A binder at this site has to satisfy the backbone hydrogen-bonding groups of a β-strand while accommodating a surface that mixes nonpolar side chains with both kinds of charge. The target is a DUF952 domain-containing protein from Balneolaceae, and the binder is a 63-residue minibinder.

Target sequence: MIRKLLEIDLLFTLIRKEDWKAFSESGIFEPDSLEEQGYIQCFLGSQIQEAANSFFSKENDLLLIVIDPLRLQVPIKHEKEGDQTYPNVYGSFSIDAIIDRIVLRKGKKGDFSVKVKHFD

Starting binder: GDRTEVIPNPKTGKPIHVRVRERPPPRGRRVFVFVFPDPNMEGLTPKDFDDIADELKERIVAQ

In silico complex, binder last:
């Protein structure tokens, strides 16, 4: 019981590869979606592949941003959009909360493929 | 860790080269991100790719 309560799932979000440079220079992760809608849409590991193919279908390359939620100073709200519930992050945050950046490229058939698994 | 794992395609026997990114968070479960070269490769279903990822995770953990 106590060990499960101490386990924290990582959060993920997706940006275009070219968008990273501005964040690395400022030290602040502040994608345009934050200004446009008031939050940064993030994903659980199980949601990433569908999100990449649904929201970013026109991109050839994406950058998968891996976020440690323990390093965030802004609220995370799990909100329903369509038939999915997403962890939305309500504010910009230091790129120190980003623990990895993983390039995703489409396969020959035009889809992204990525799976996230947890070890218990 | 960042590496490439090779596993036979269960339908064709041909090698699949899967990029694997493992991140141990400061607390909690180890997270593995598996990047496949093509989600529709050689007639495999989404379930097949989930099964492949599970097998690779078990192989890595058993080391």
């Amino acid at each position: 019981m106590i060990r499960k309560l101490l386990e924290i799932d990582l959060l993920f979000t997706l940006i275009r590869k070219e968008d990273w440079k501005a964040f690395s220079e400022s030290g602040i992760f502040e994608p345009d979606s934050l200004e446009e809608q008031g939050y940064i849409q993030c994903f659980l590991g199980s949601q990433i592949q569908e999100a990449a193919n649904s929201f970013f279908s026109k991109e050839n390359d994406l950058l998968l941003i891996v976020i440690d939620p323990l390093r965030l100073q802004v609220p995370i709200k799990h909100e329903k959009e369509g038939d999915q519930t997403y962890p939305n992050v309500y504010g910009s945050f230091s790129i120190d909360a980003i623990i990895d950046r993983i390039v995703l490229r489409k396969g020959k058939k035009g889809d992204f493929s990525v799976k996230v698994k947890h070890f218990d | 860790g960042d590496r490439t794992e090779v596993i036979p395609n269960p339908k064709t026997g041909k090698p699949i080269h899967v990029r694997v990114r493992e991140r141990p968070p400061p607390r909690g479960r180890r997270v593995f991100v598996f990047v496949f070269p093509d989600p529709n490769m050689e007639g495999l279903t989404p379930k097949d790719f989930d099964d492949i990822a599970d097998e690779l995770k078990e192989r890595i953990v058993a080391q």

All structures and binding outcomes here are computed predictions, not measurements. Each mutant is made from, and compared with, the best binder so far, called the incumbent.

## Mutant 1

Q: Binder F34, in strand 3, pairs backbones with target K115 and rests against K115 and K117. Is F34->S predicted to bind more tightly than the starting incumbent?

A: No, less tightly. The mutant cannot be placed reliably, but serine probably offers the lysines' hydrocarbon stems too little surface.

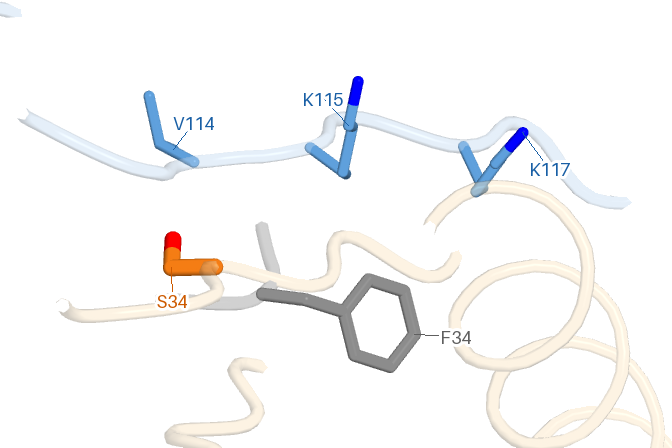
F34->S overlaid on the earlier complex, with the old side chain gray, the new one orange, and target V114, K115 and K117 blue. Each close-up shows one of several predicted models, with close polar atoms joined by dashes; the discussion ignores those that don't recur across predictions.

## Mutant 2

Q: Binder F49, in the helix, only grazes target K115. Is F49->W predicted to be the better binder?

A: No, predicted worse. No dependable binding arrangement emerges; the larger ring may not fit.

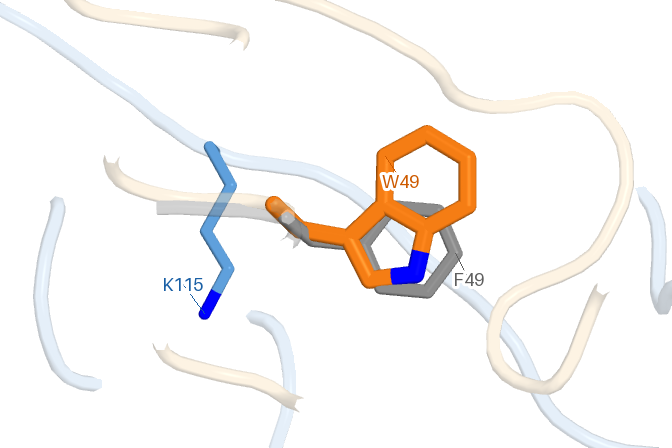
F49->W beside target K115.

## Mutant 3

Q: Binder V35, in strand 3, touches target L104. Binder loop residue D38 meets target G107 and hydrogen-bonds to K108's backbone. V35->Y with D38->Y: good idea or bad?

A: Bad idea; predicted binding drops. The complex is uncertain, and neither tyrosine can be blamed alone.

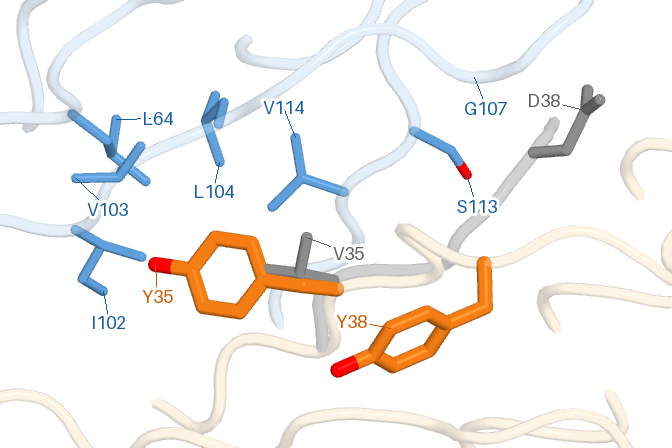
V35->Y and D38->Y overlaid on the earlier complex, near target L104 and G107.

## Mutant 4

Q: Binder R23, in strand 2, brushes target I99 and D100. Any binding benefit from R23->F?

A: Yes, a large predicted benefit, making this the incumbent. The ring settles against target L10, V66, I99 and D100, a mostly nonpolar patch that probably suits it better than a charged side chain.

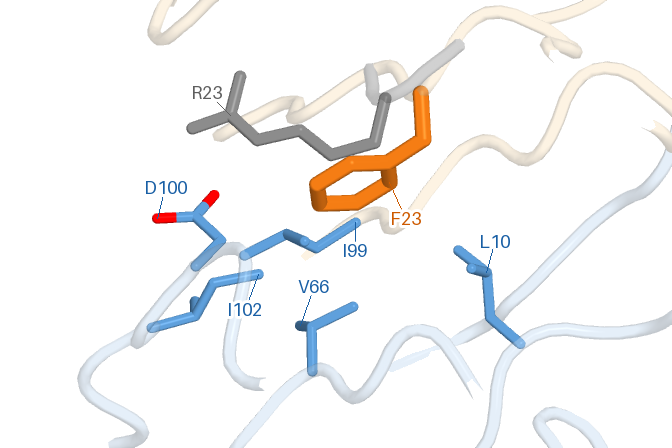
R23->F among target L10, V66, I99 and D100.

## Mutant 5

Q: Binder F32, in strand 3, pairs backbones with target K117. Does F32->H improve complementarity?

A: No, predicted binding worsens greatly, and the mutant's placement is unreliable. Histidine could make the same backbone bond, so that contact does not explain the loss.

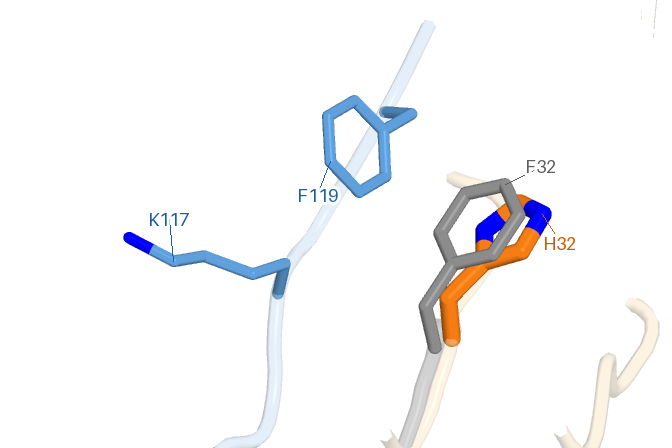
F32->H near target K117 and F119.

## Mutant 6

Q: Binder R29, in strand 3, forms salt bridges with target D9 and D120 and leans on H118 and D120. Which way, if any, does R29->Y move binding?

A: Downward: predicted binding deteriorates. Tyrosine keeps the packing and hydrogen-bonds to target D9, but a neutral group probably cannot replace the salt bridges.

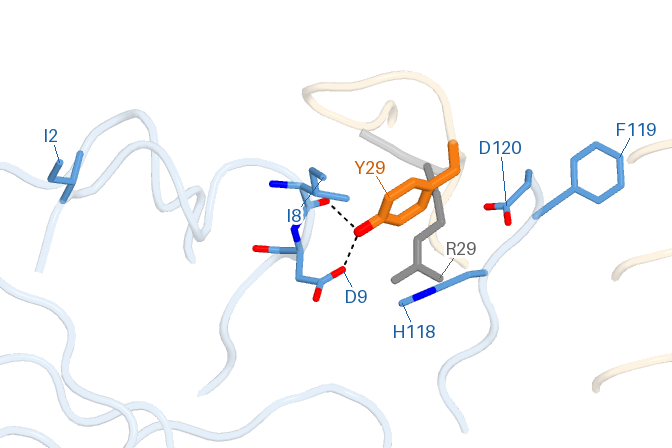
R29->Y with target D9, H118 and D120.

## Mutant 7

Q: Binder K57, in the helix, hydrogen-bonds to the backbone of target H118. Is K57->W expected to bind more tightly than the incumbent?

A: No, far less tightly. Tryptophan lies against target K117, H118 and F119, but the hydrogen bond disappears, as does one from binder R19 to target V103. Added surface apparently fails to compensate.

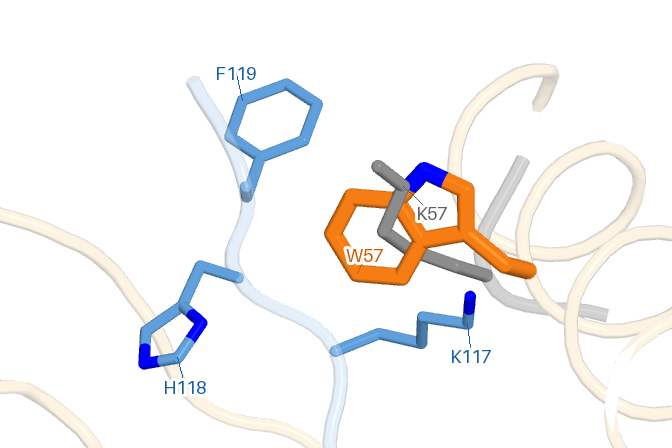
K57->W beside target K117, H118 and F119.

## Mutant 8

Q: Binder F23 covers target L10, V66, I99 and D100. Is F23->P predicted to be the better binder?

A: No, predicted comparable, so F23 stays. Proline still touches target V66 and D100, while binder P24 and P26 pick up target D100 and I99. Nonpolar coverage seems to matter more than aromaticity.

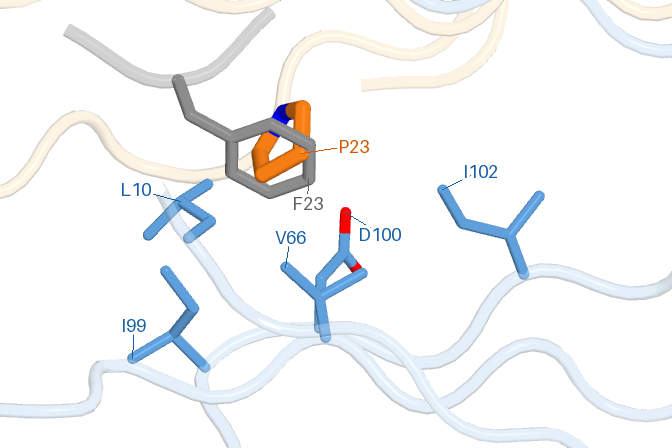
F23->P among target L10, V66, I99 and D100.

## Mutant 9

Q: Binder D50, in the helix, forms salt bridges with target K115 and K117. D50->T: good idea or bad?

A: Bad idea; predicted binding drops sharply. Threonine scarcely reaches target K117, and the binder shifts, probably because the lysines lose a negative partner.

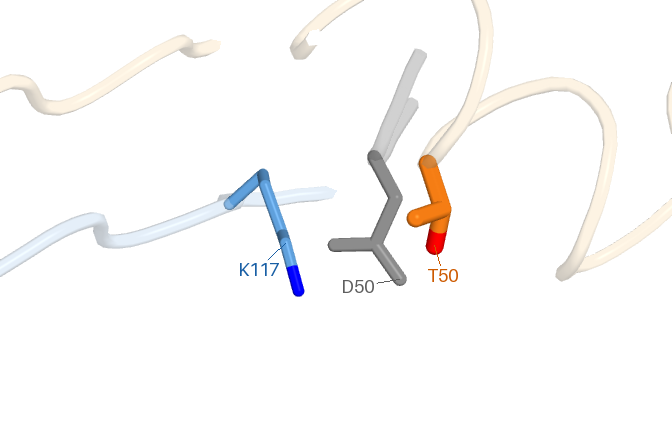
D50->T near target K117, with the old binder overlaid on the new complex.

## Mutant 10

Q: Binder R21, in strand 2, pairs with target D100 and touches I102; binder R29 pairs with target D9 and D120. Any binding benefit from R21->M with R29->K?

A: None. Together they are a large predicted liability. The binder moves, with methionine against target V66 and lysine against target D120. Neither position retains a salt bridge, a plausible cause, though their effects cannot be separated.

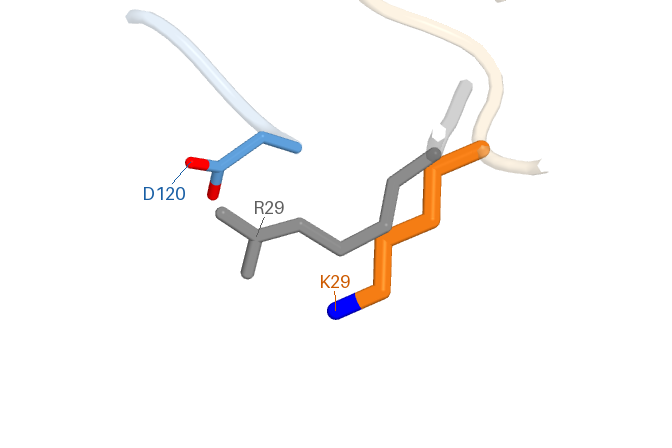
R29->K near target D120, with the old binder overlaid on the new complex.

## Mutant 11

Q: Binder D50 offsets the charges of target K115 and K117. Does D50->M improve complementarity?

A: No, predicted binding worsens greatly. Methionine touches both lysines but forms no salt bridge. Alongside the threonine result, this suggests that contact cannot substitute for negative charge here.

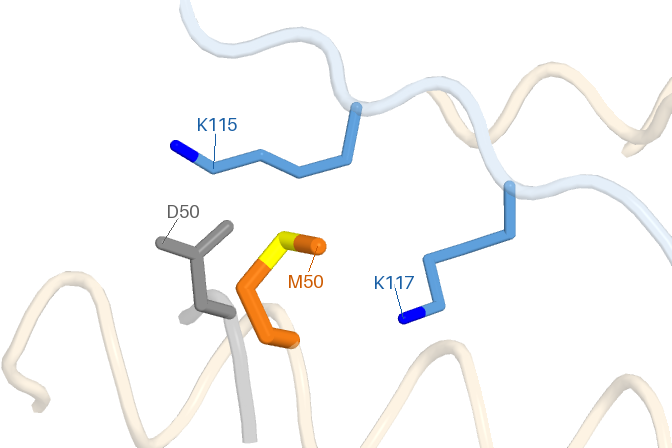
D50->M with target K115 and K117.

## Mutant 12

Q: Binder R21 engages target D100 and I102. Binder loop residue F36 pairs backbones with target S113 and rests on K115. Which way, if any, does R21->K with F36->S move binding?

A: Downward: predicted binding deteriorates. Lysine preserves arginine's contacts, while serine keeps the backbone bond but loses target K115. The missing ring is the likelier cause, though neither substitution is tested alone.

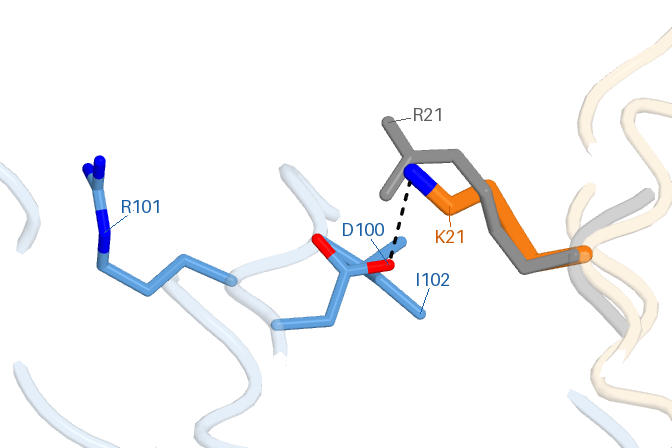
R21->K beside target D100, R101 and I102.

## Mutant 13

Q: Binder D2, in strand 1, has no lasting target contact, and binder F49 skims target K115. Is D2->R with F49->I predicted to bind more tightly than the incumbent?

A: Yes, more tightly, and both carry forward. Arginine forms a salt bridge with target D100, and isoleucine sits against target K115. Charge pairing, closer fit or both could be responsible.

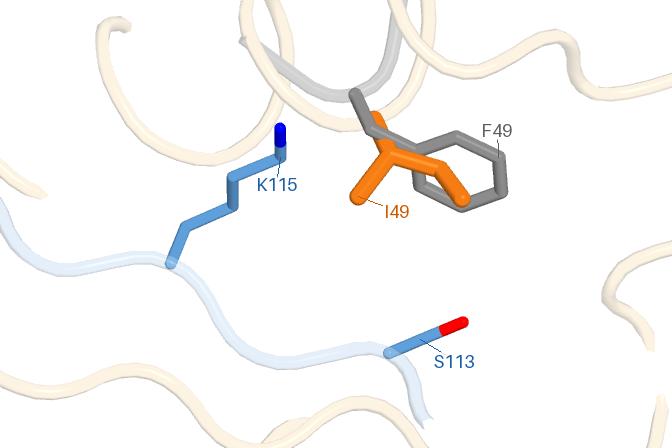
F49->I near target S113 and K115.

## Mutant 14

Q: Binder V61, in the helix, touches target F119. Is V61->F predicted to be the better binder?

A: No, predicted far worse. The ring reaches target F119 and D120, but the binder shifts and its strand 2 loses contacts with target V66, I102 and V103. The bulk may lever it out of position.

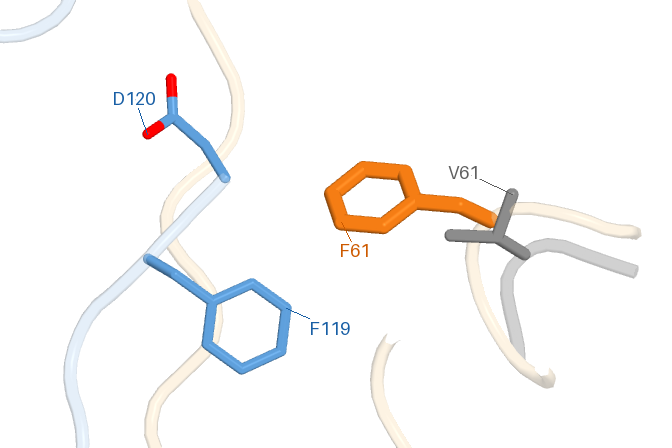
V61->F near target F119 and D120, with the old binder overlaid on the new complex.

## Mutant 15

Q: Binder V33, in strand 3, nestles against target F12, I102 and V116. V33->W: good idea or bad?

A: Bad idea; predicted binding drops steeply. Tryptophan spreads across target D9, L10, F12, V116 and H118, but the binder moves and its R21 loses target D100 and I102. The space probably suits something smaller.

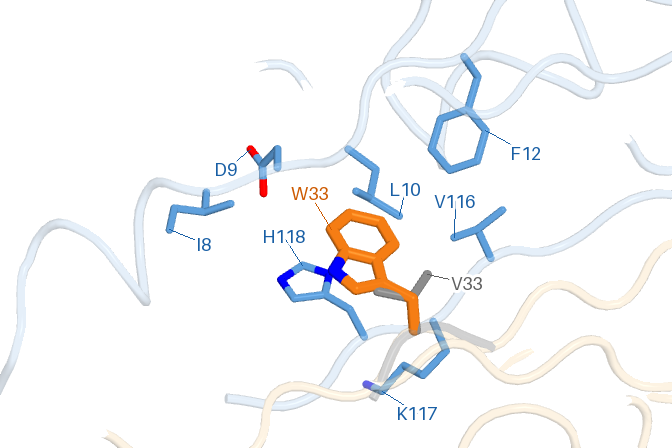
V33->W among target L10, F12, V116 and H118, with the old binder overlaid on the new complex.

## Mutant 16

Q: Binder F32 shares a backbone hydrogen bond with target K117. Any binding benefit from F32->Q?

A: None. It is a large predicted liability. The bond survives, and the small contact changes explain little. Since histidine also fares badly, phenylalanine may support the binder's own fold.

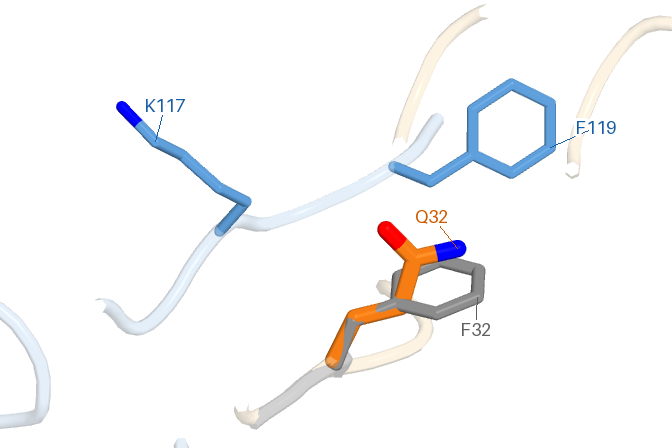
F32->Q near target K117 and F119.

## Mutant 17

Q: Binder P25, in strand 2, makes no consistent target contact. Does P25->L improve complementarity?

A: Yes, predicted binding improves greatly, and the substitution is kept. Leucine meets target L10, while binder R27 gains contact with target L6 and binder R29 hydrogen-bonds to the backbones of target L6 and I8. Extra nonpolar contact and release of proline's backbone constraint may both help.

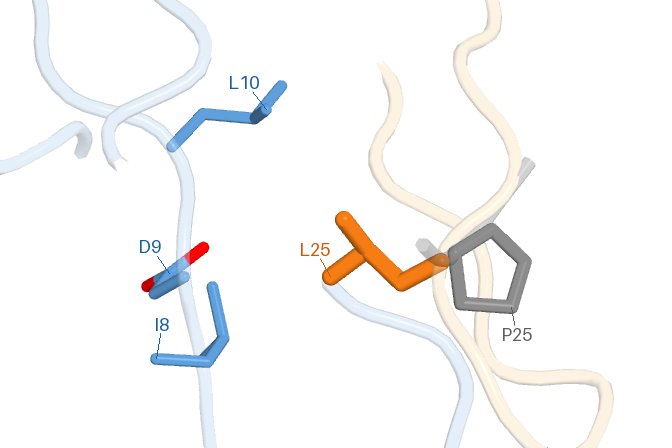
P25->L beside target I8, D9 and L10.

## The overall best

The best design combines D2->R, R23->F, P25->L and F49->I. It is predicted to bind far better than the start, with a confidently modelled interface.

Final binder: GRRTEVIPNPKTGKPIHVRVREFPLPRGRRVFVFVFPDPNMEGLTPKDIDDIADELKERIVAQ

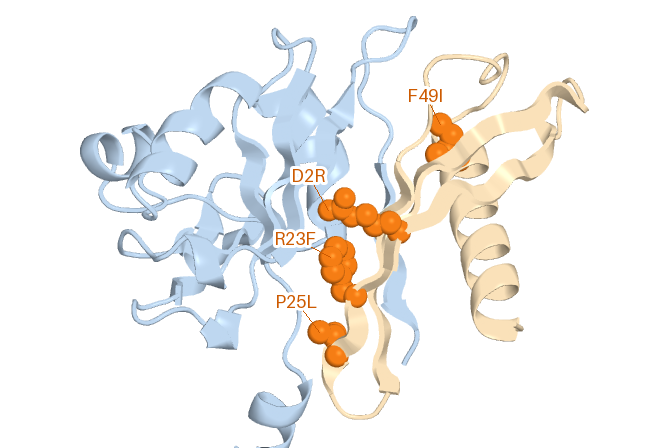
The final complex, with the target pale blue, the binder pale orange and side chains that differ from the start as orange spheres.

The predictions favor a binder whose positions 30, 32, 34 and 36 pair backbones with target F119, K117, K115 and S113. Side chains matter along this stretch too: phenylalanine at binder 32, 34 and probably 36, and compact valine at 33. The largest gains come with nonpolar residues at binder 23 and 25, facing the patch around target L10, V66 and I99.

Around that core, the predictions favor matched polar groups: an acid at binder 50 for target K115 and K117, arginine at binder 29 near target D120, lysine at binder 57 for the backbone of target H118, and probably positive charges at binder 2 and 21 for target D100. They disfavor trading salt bridges for neutral contact, and placing larger aromatics at binder 33, 49, 57 or 61, even when the new ring touches more of the target.